# Tuning a nanobody against bacterio-opsin activator

The starting design is a nanobody that sits on a patch of helices and loops of bacterio-opsin activator, possibly a single domain of that protein.

Target: MTRVCLLGDPDVELSYELLSRETARDALATYEIEEPFENSVAVDTVSLGAAVSLLNDLDWYLVRFVEEALVLEPSVAADEWLSRDLAREVRDGDVPPEETDQRLKLFGLVDGRPVEPLFVRRRQGETPEYDLRDVEETVTVRVSESEFSG

Starting nanobody: QVQLVESGGGLAQAGGSLRLSCAASGRTSTTKTMAWFRQPPGKEREFVAAGIFKYGILYYADSVKGRFTISRDNAKNTVYLQMNSLKPEDTAVYYCAASRTLSLTIPENYDYWGQGTQVTVSS

Residues are numbered sequentially along each chain, not by an antibody scheme. All structures and changes in binding described here are predictions, not measurements.

The binder's CDR2 loop lays Y55, I57 and Y59 mainly against the target's helical residues. Its CDR3 loop covers target L19, R25 and the stretch from A29 to I33, while K32 in CDR1 forms a salt bridge with target E35. Each step mutates the running best, initially this design.

## Step 1: T105S

Q: Binder T105 in CDR3 hydrogen-bonds to the backbone of target A29, through both its side chain and its own backbone. What happens with serine?

A: It scores below the running best. Both bonds survive, but binder Y59 loses its hydrogen bond to target D26. Threonine's methyl group may help hold the loop in position.

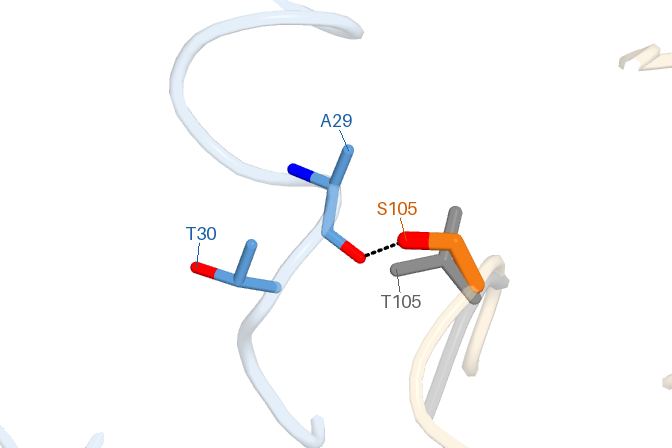
T105S beside target A29 and T30, with the old side chain gray, the new one orange and target residues blue. Each close-up shows one of several predicted models, with close polar atoms joined by dashes; the text follows the consensus of the predictions, so the two can differ.

## Step 2: T105P

Q: Can proline replace the same threonine and its two bonds to target A29?

A: The variant scores far below the running best, with no reliable docking. Proline has neither a backbone NH nor a hydroxyl, so it probably cannot reproduce that pairing.

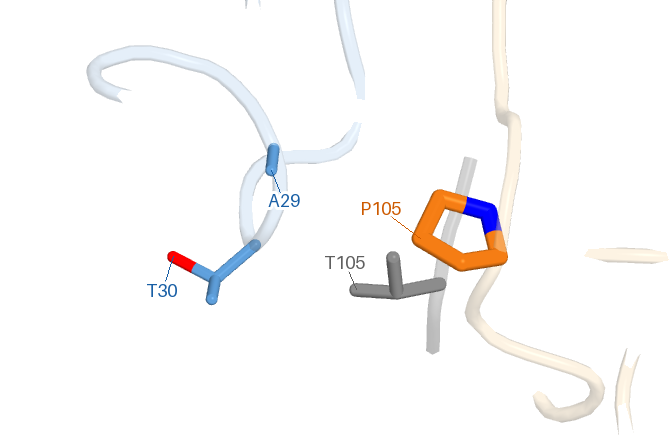
T105P with target A29 and T30.

## Step 3: I52L

Q: Binder I52 in CDR2 only grazes target L19. How does its isomer leucine fare?

A: Leucine scores below the running best. It grazes L19 too, so the contacts leave the drop unexplained.

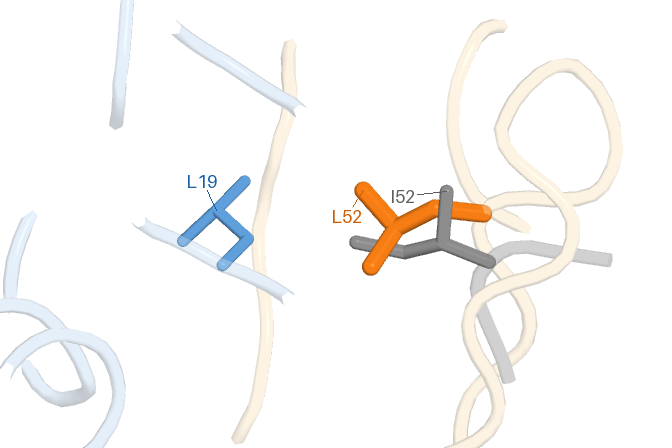
I52L near target L19.

## Step 4: L104N

Q: Binder L104 in CDR3 rests against target R25 and A29. What does asparagine do here?

A: It scores far below the running best, and the complex becomes uncertain. A polar amide is probably a poor partner for alanine's methyl and arginine's hydrocarbon stem.

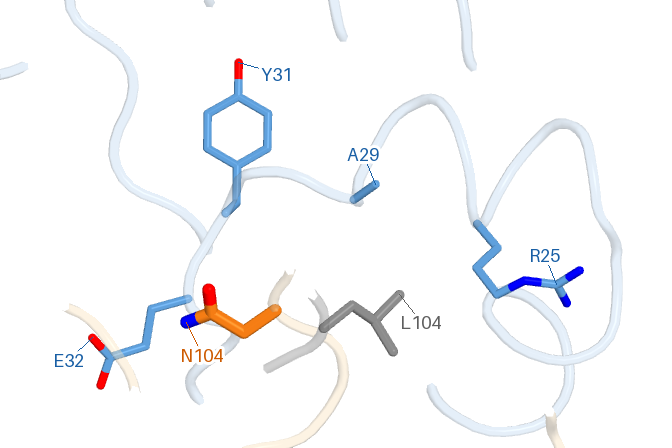
L104N among target R25, A29, Y31 and E32.

## Step 5: I106P

Q: Binder I106 in CDR3 leans on target T30. What follows from putting proline there?

A: The design scores above the running best and replaces it. Proline keeps the T30 contact. Binder Y55 gains a hydrogen bond to target S15, while binder T101 loses one to target E32. The ring may stiffen CDR3 in a useful shape.

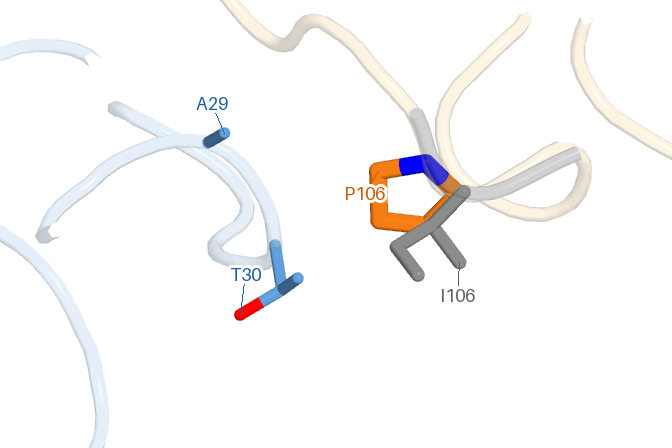
I106P next to target A29 and T30.

## Step 6: N109P

Q: Binder N109 in CDR3 lies against target E32. How does proline fare at this position?

A: It scores far below the running best. No dependable binding pose emerges, perhaps because proline distorts the backbone here.

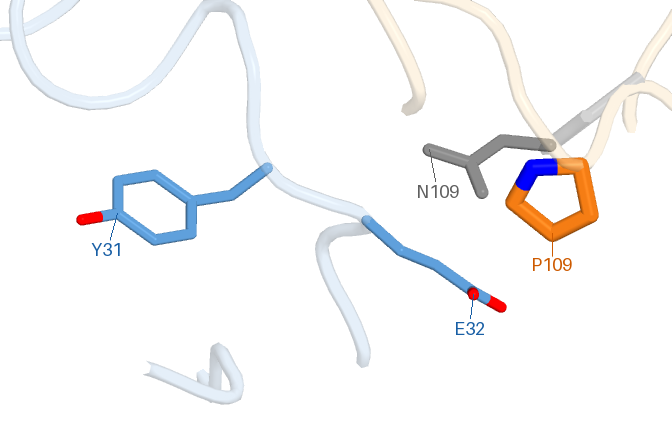
N109P, overlaid on the earlier design's pose, with target Y31 and E32.

## Step 7: I52T

Q: What if binder I52, at the fringe of target L19, becomes threonine?

A: The result scores far below the running best and cannot be placed with confidence. A smaller, polar side chain may give CDR2 too little support.

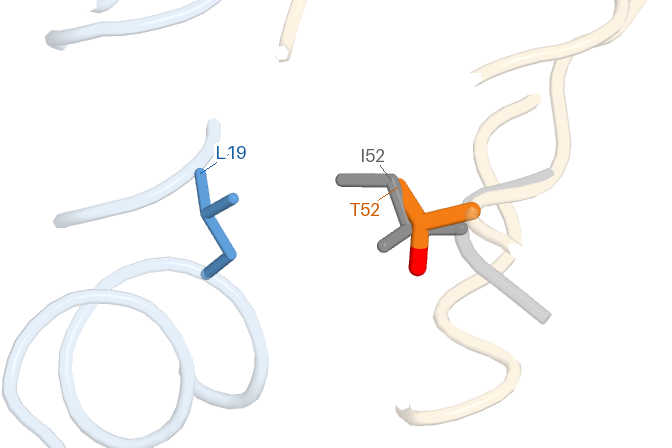
I52T close to target L19.

## Step 8: I52F

Q: Does phenylalanine suit binder position 52, where isoleucine just brushes target L19?

A: It scores far below the running best. The ring does press on L19, and binder I57 and L102 gain contacts. However, binder Y55 loses its hydrogen bonds to target E13 and S15, and binder Y59 leaves target A29. The extra bulk probably shifts CDR2.

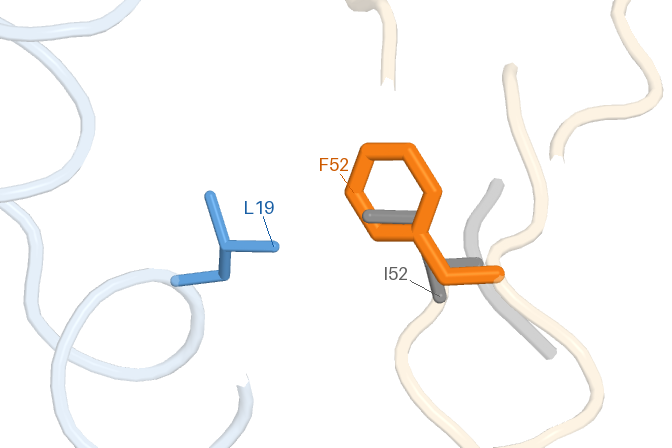
I52F alongside target L19.

## Step 9: L104P

Q: Binder L104 covers target R25 and A29. What is the effect of proline?

A: This mutation scores far below the running best, leaving no trustworthy pose. Like asparagine, proline lacks leucine's nonpolar reach, which may be what this spot needs.

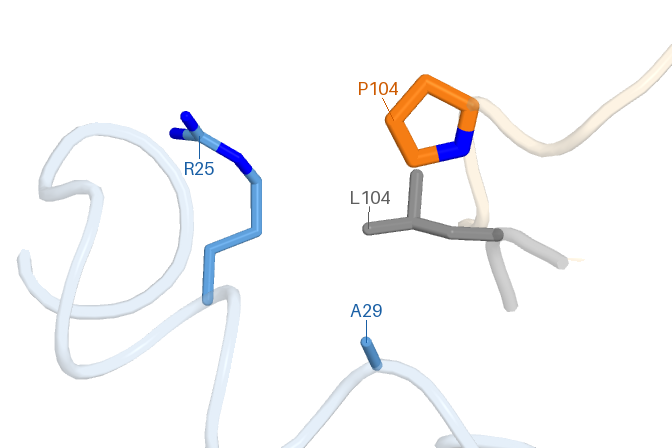
L104P facing target R25 and A29.

## Step 10: T101S

Q: Binder T101 in CDR3 now makes only faint contact with target E32 and I33. Does serine change anything?

A: It scores about level with the running best, which stays. Serine's contacts are equally faint, and binder K32 loses its salt bridge to target E35. That bridge apparently matters little.

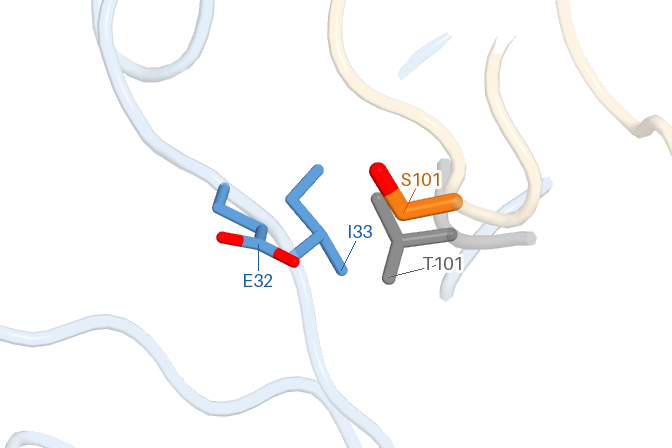
T101S with target E32 and I33.

## Step 11: N109H

Q: How does histidine do in place of binder N109, which touches target E32?

A: Histidine scores below the running best. It reaches target Y31 as well as E32, so wider contact alone is not enough. Partly burying its polar ring may carry a cost.

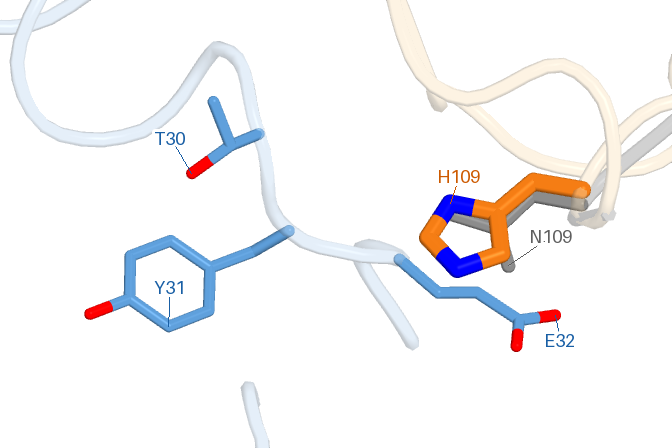
N109H beside target T30, Y31 and E32.

## Step 12: S103T

Q: Binder S103 in CDR3 hydrogen-bonds to the backbone of target I33. What does threonine's extra methyl do?

A: The variant scores above the running best and is carried forward with I106P. T103 bonds to the backbone of target Y31 instead. Binder L102 gains a backbone-to-backbone bond with target I33, and binder T101 regains its bond to target E32, though the salt bridge to target E35 goes. The branched side chain may align CDR3 better with this loop.

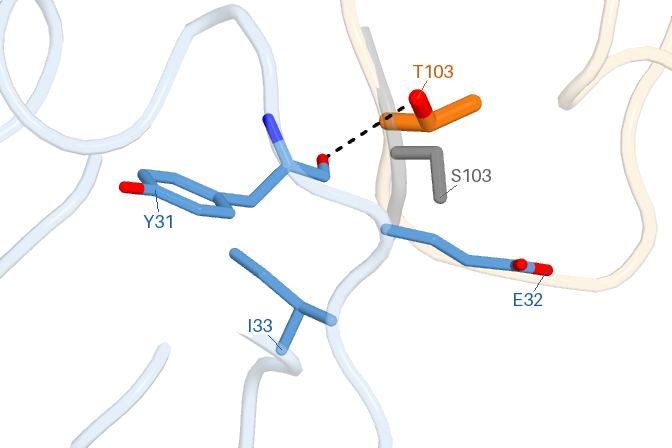
S103T along target Y31, E32 and I33.

## Step 13: Y55L

Q: Binder Y55 in CDR2 nestles against target E13, S15 and Y16, hydrogen-bonding to the first two. Can leucine stand in?

A: It scores far below the running best. Leucine still touches S15 and Y16 but makes neither bond, and binder L102 loses target L19. The site seems to need tyrosine's ring and hydroxyl.

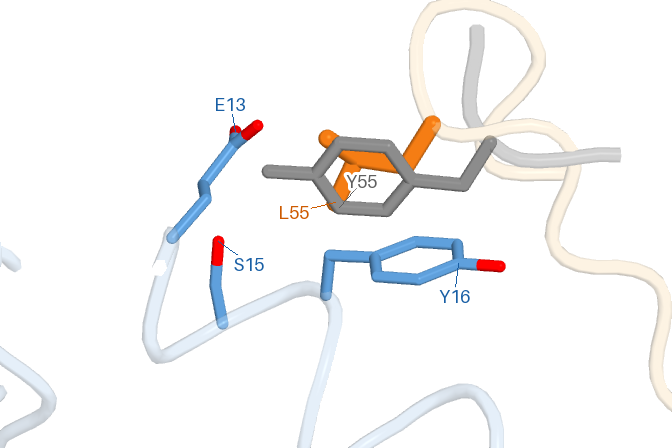
Y55L with target E13, S15 and Y16.

## Step 14: L104P

Q: Binder L104 still sits on target R25 and A29, now with T103 beside it. How does proline fare in this setting?

A: Again it scores far below the running best, with the docking unresolved. The new neighbor apparently cannot make up for the missing leucine.

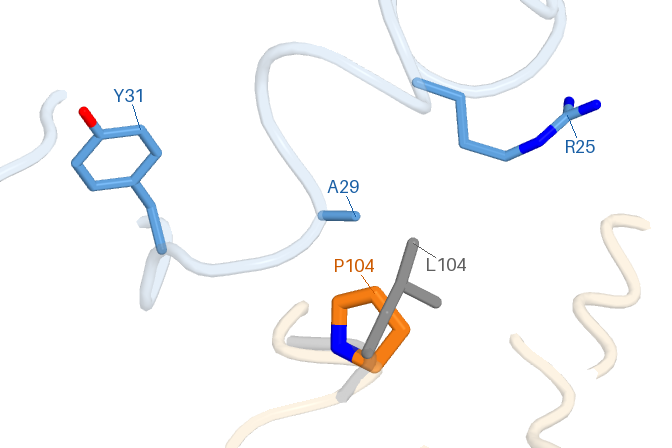
L104P, superimposed on the earlier design's pose, with target R25, A29 and Y31.

## Step 15: T105Y

Q: What happens when binder T105, doubly bonded to the backbone of target A29, becomes tyrosine?

A: The design scores far below the running best. Tyrosine touches A29 but makes neither hydrogen bond. Binder K32, Y55 and L102 pick up target E35, while Y55 loses its bond to target S15 and binder Y59 lets go of target D26 and A29. The large ring likely pushes the nanobody out of position.

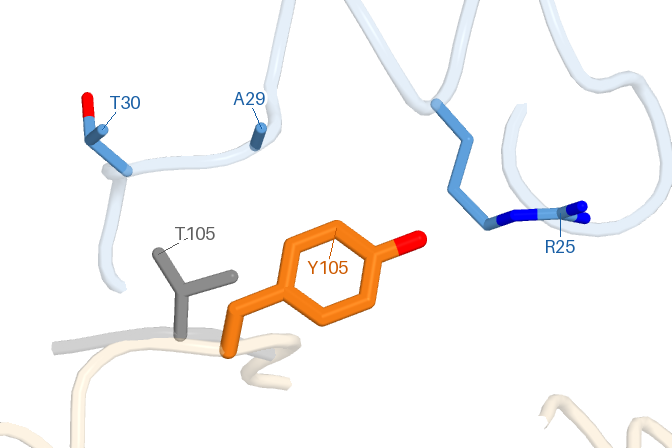
T105Y near target R25, A29 and T30.

## Step 16: T103W

Q: Binder T103 hydrogen-bonds to the backbone of target Y31. How is tryptophan received?

A: It scores far below the running best and yields no convincing complex. The indole is probably too large for a place that suits a small hydroxyl side chain.

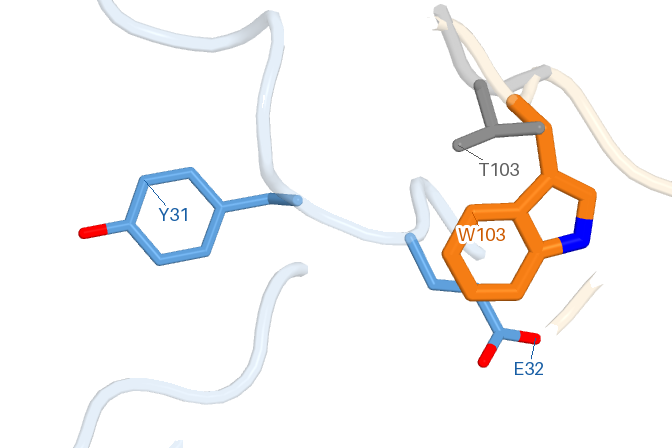
T103W by target Y31 and E32.

## Step 17: T30S

Q: The binder's own T30, in CDR1, has no lasting contact with the target. Does serine make a difference?

A: The two designs score about the same, and the running best stays. Serine also makes no consistent contact, which likely explains the tie.

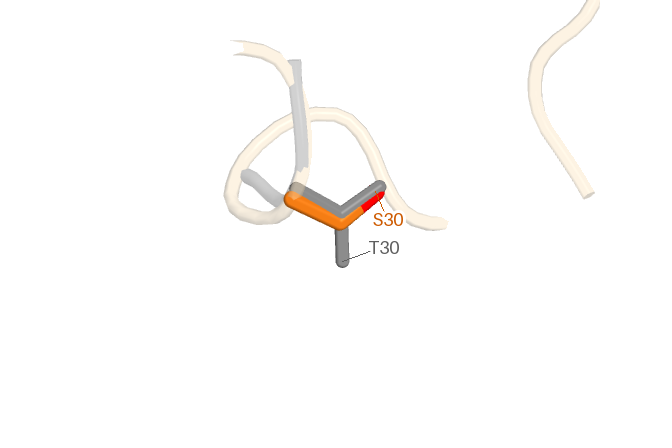
T30S in the binder, with no target residue near enough to draw.

## Step 18: N109F

Q: What does phenylalanine do in place of binder N109, against target E32?

A: It scores above the running best and is kept. Like histidine, it touches target Y31 and E32, so the difference probably lies in chemistry. A fully nonpolar ring may fit better against Y31 and the hydrocarbon part of E32.

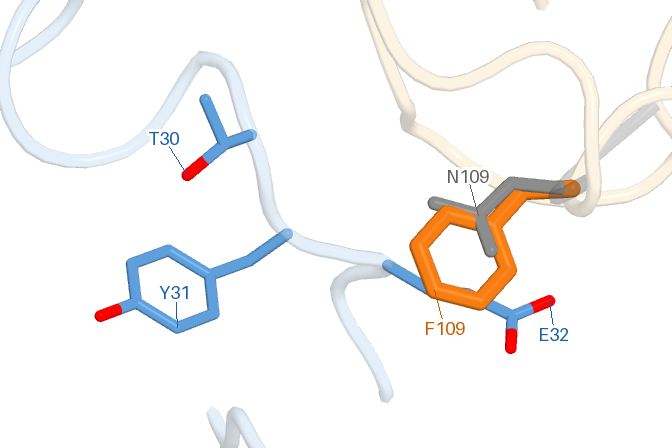
N109F with target T30, Y31 and E32.

## The final design: S103T+I106P+N109F

The overall best carries three CDR3 mutations. It scores far above the start in predicted binding, and its interface is modelled with confidence.

Final nanobody: QVQLVESGGGLAQAGGSLRLSCAASGRTSTTKTMAWFRQPPGKEREFVAAGIFKYGILYYADSVKGRFTISRDNAKNTVYLQMNSLKPEDTAVYYCAASRTLTLTPPEFYDYWGQGTQVTVSS

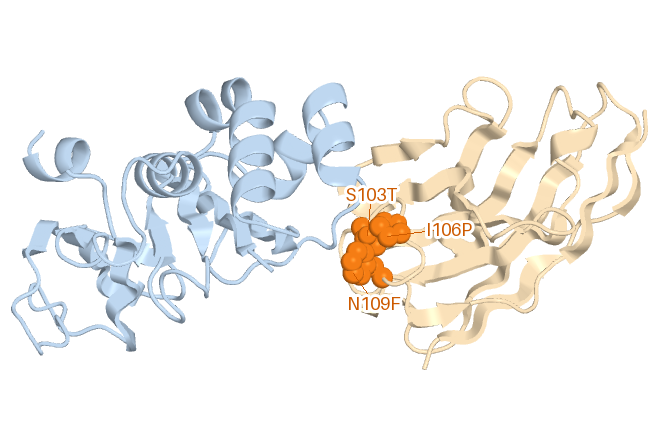
The whole final complex, with the target pale blue, the binder pale orange and the mutated side chains as orange spheres.

## What this target wants

On the helical side, the predictions favor tyrosine at binder position 55, bonding to target E13 and S15, and isoleucine at 52 over all three alternatives tried. Binder I57 covers target L19 and S20, and binder Y59 bonds to target D26, though neither was varied.

In CDR3, they favor threonines at 103 and 105, which bond to the backbone of target Y31 and A29. Nonpolar side chains complete the fit: binder L104 on target R25 and A29, P106 on target T30, and F109 on target Y31 and E32. Binder L102, also unvaried, spans target L19 and I33. Binder positions 30 and 101 tolerated serine when tried, and the salt bridge to target E35 appears dispensable.

The predictions argue against bulky rings at binder positions 52, 103 and 105, proline at 104, 105 or 109, asparagine at 104 and histidine at 109. They also disfavor added contacts that come at the expense of the hydrogen bonds made by binder Y55 and T105.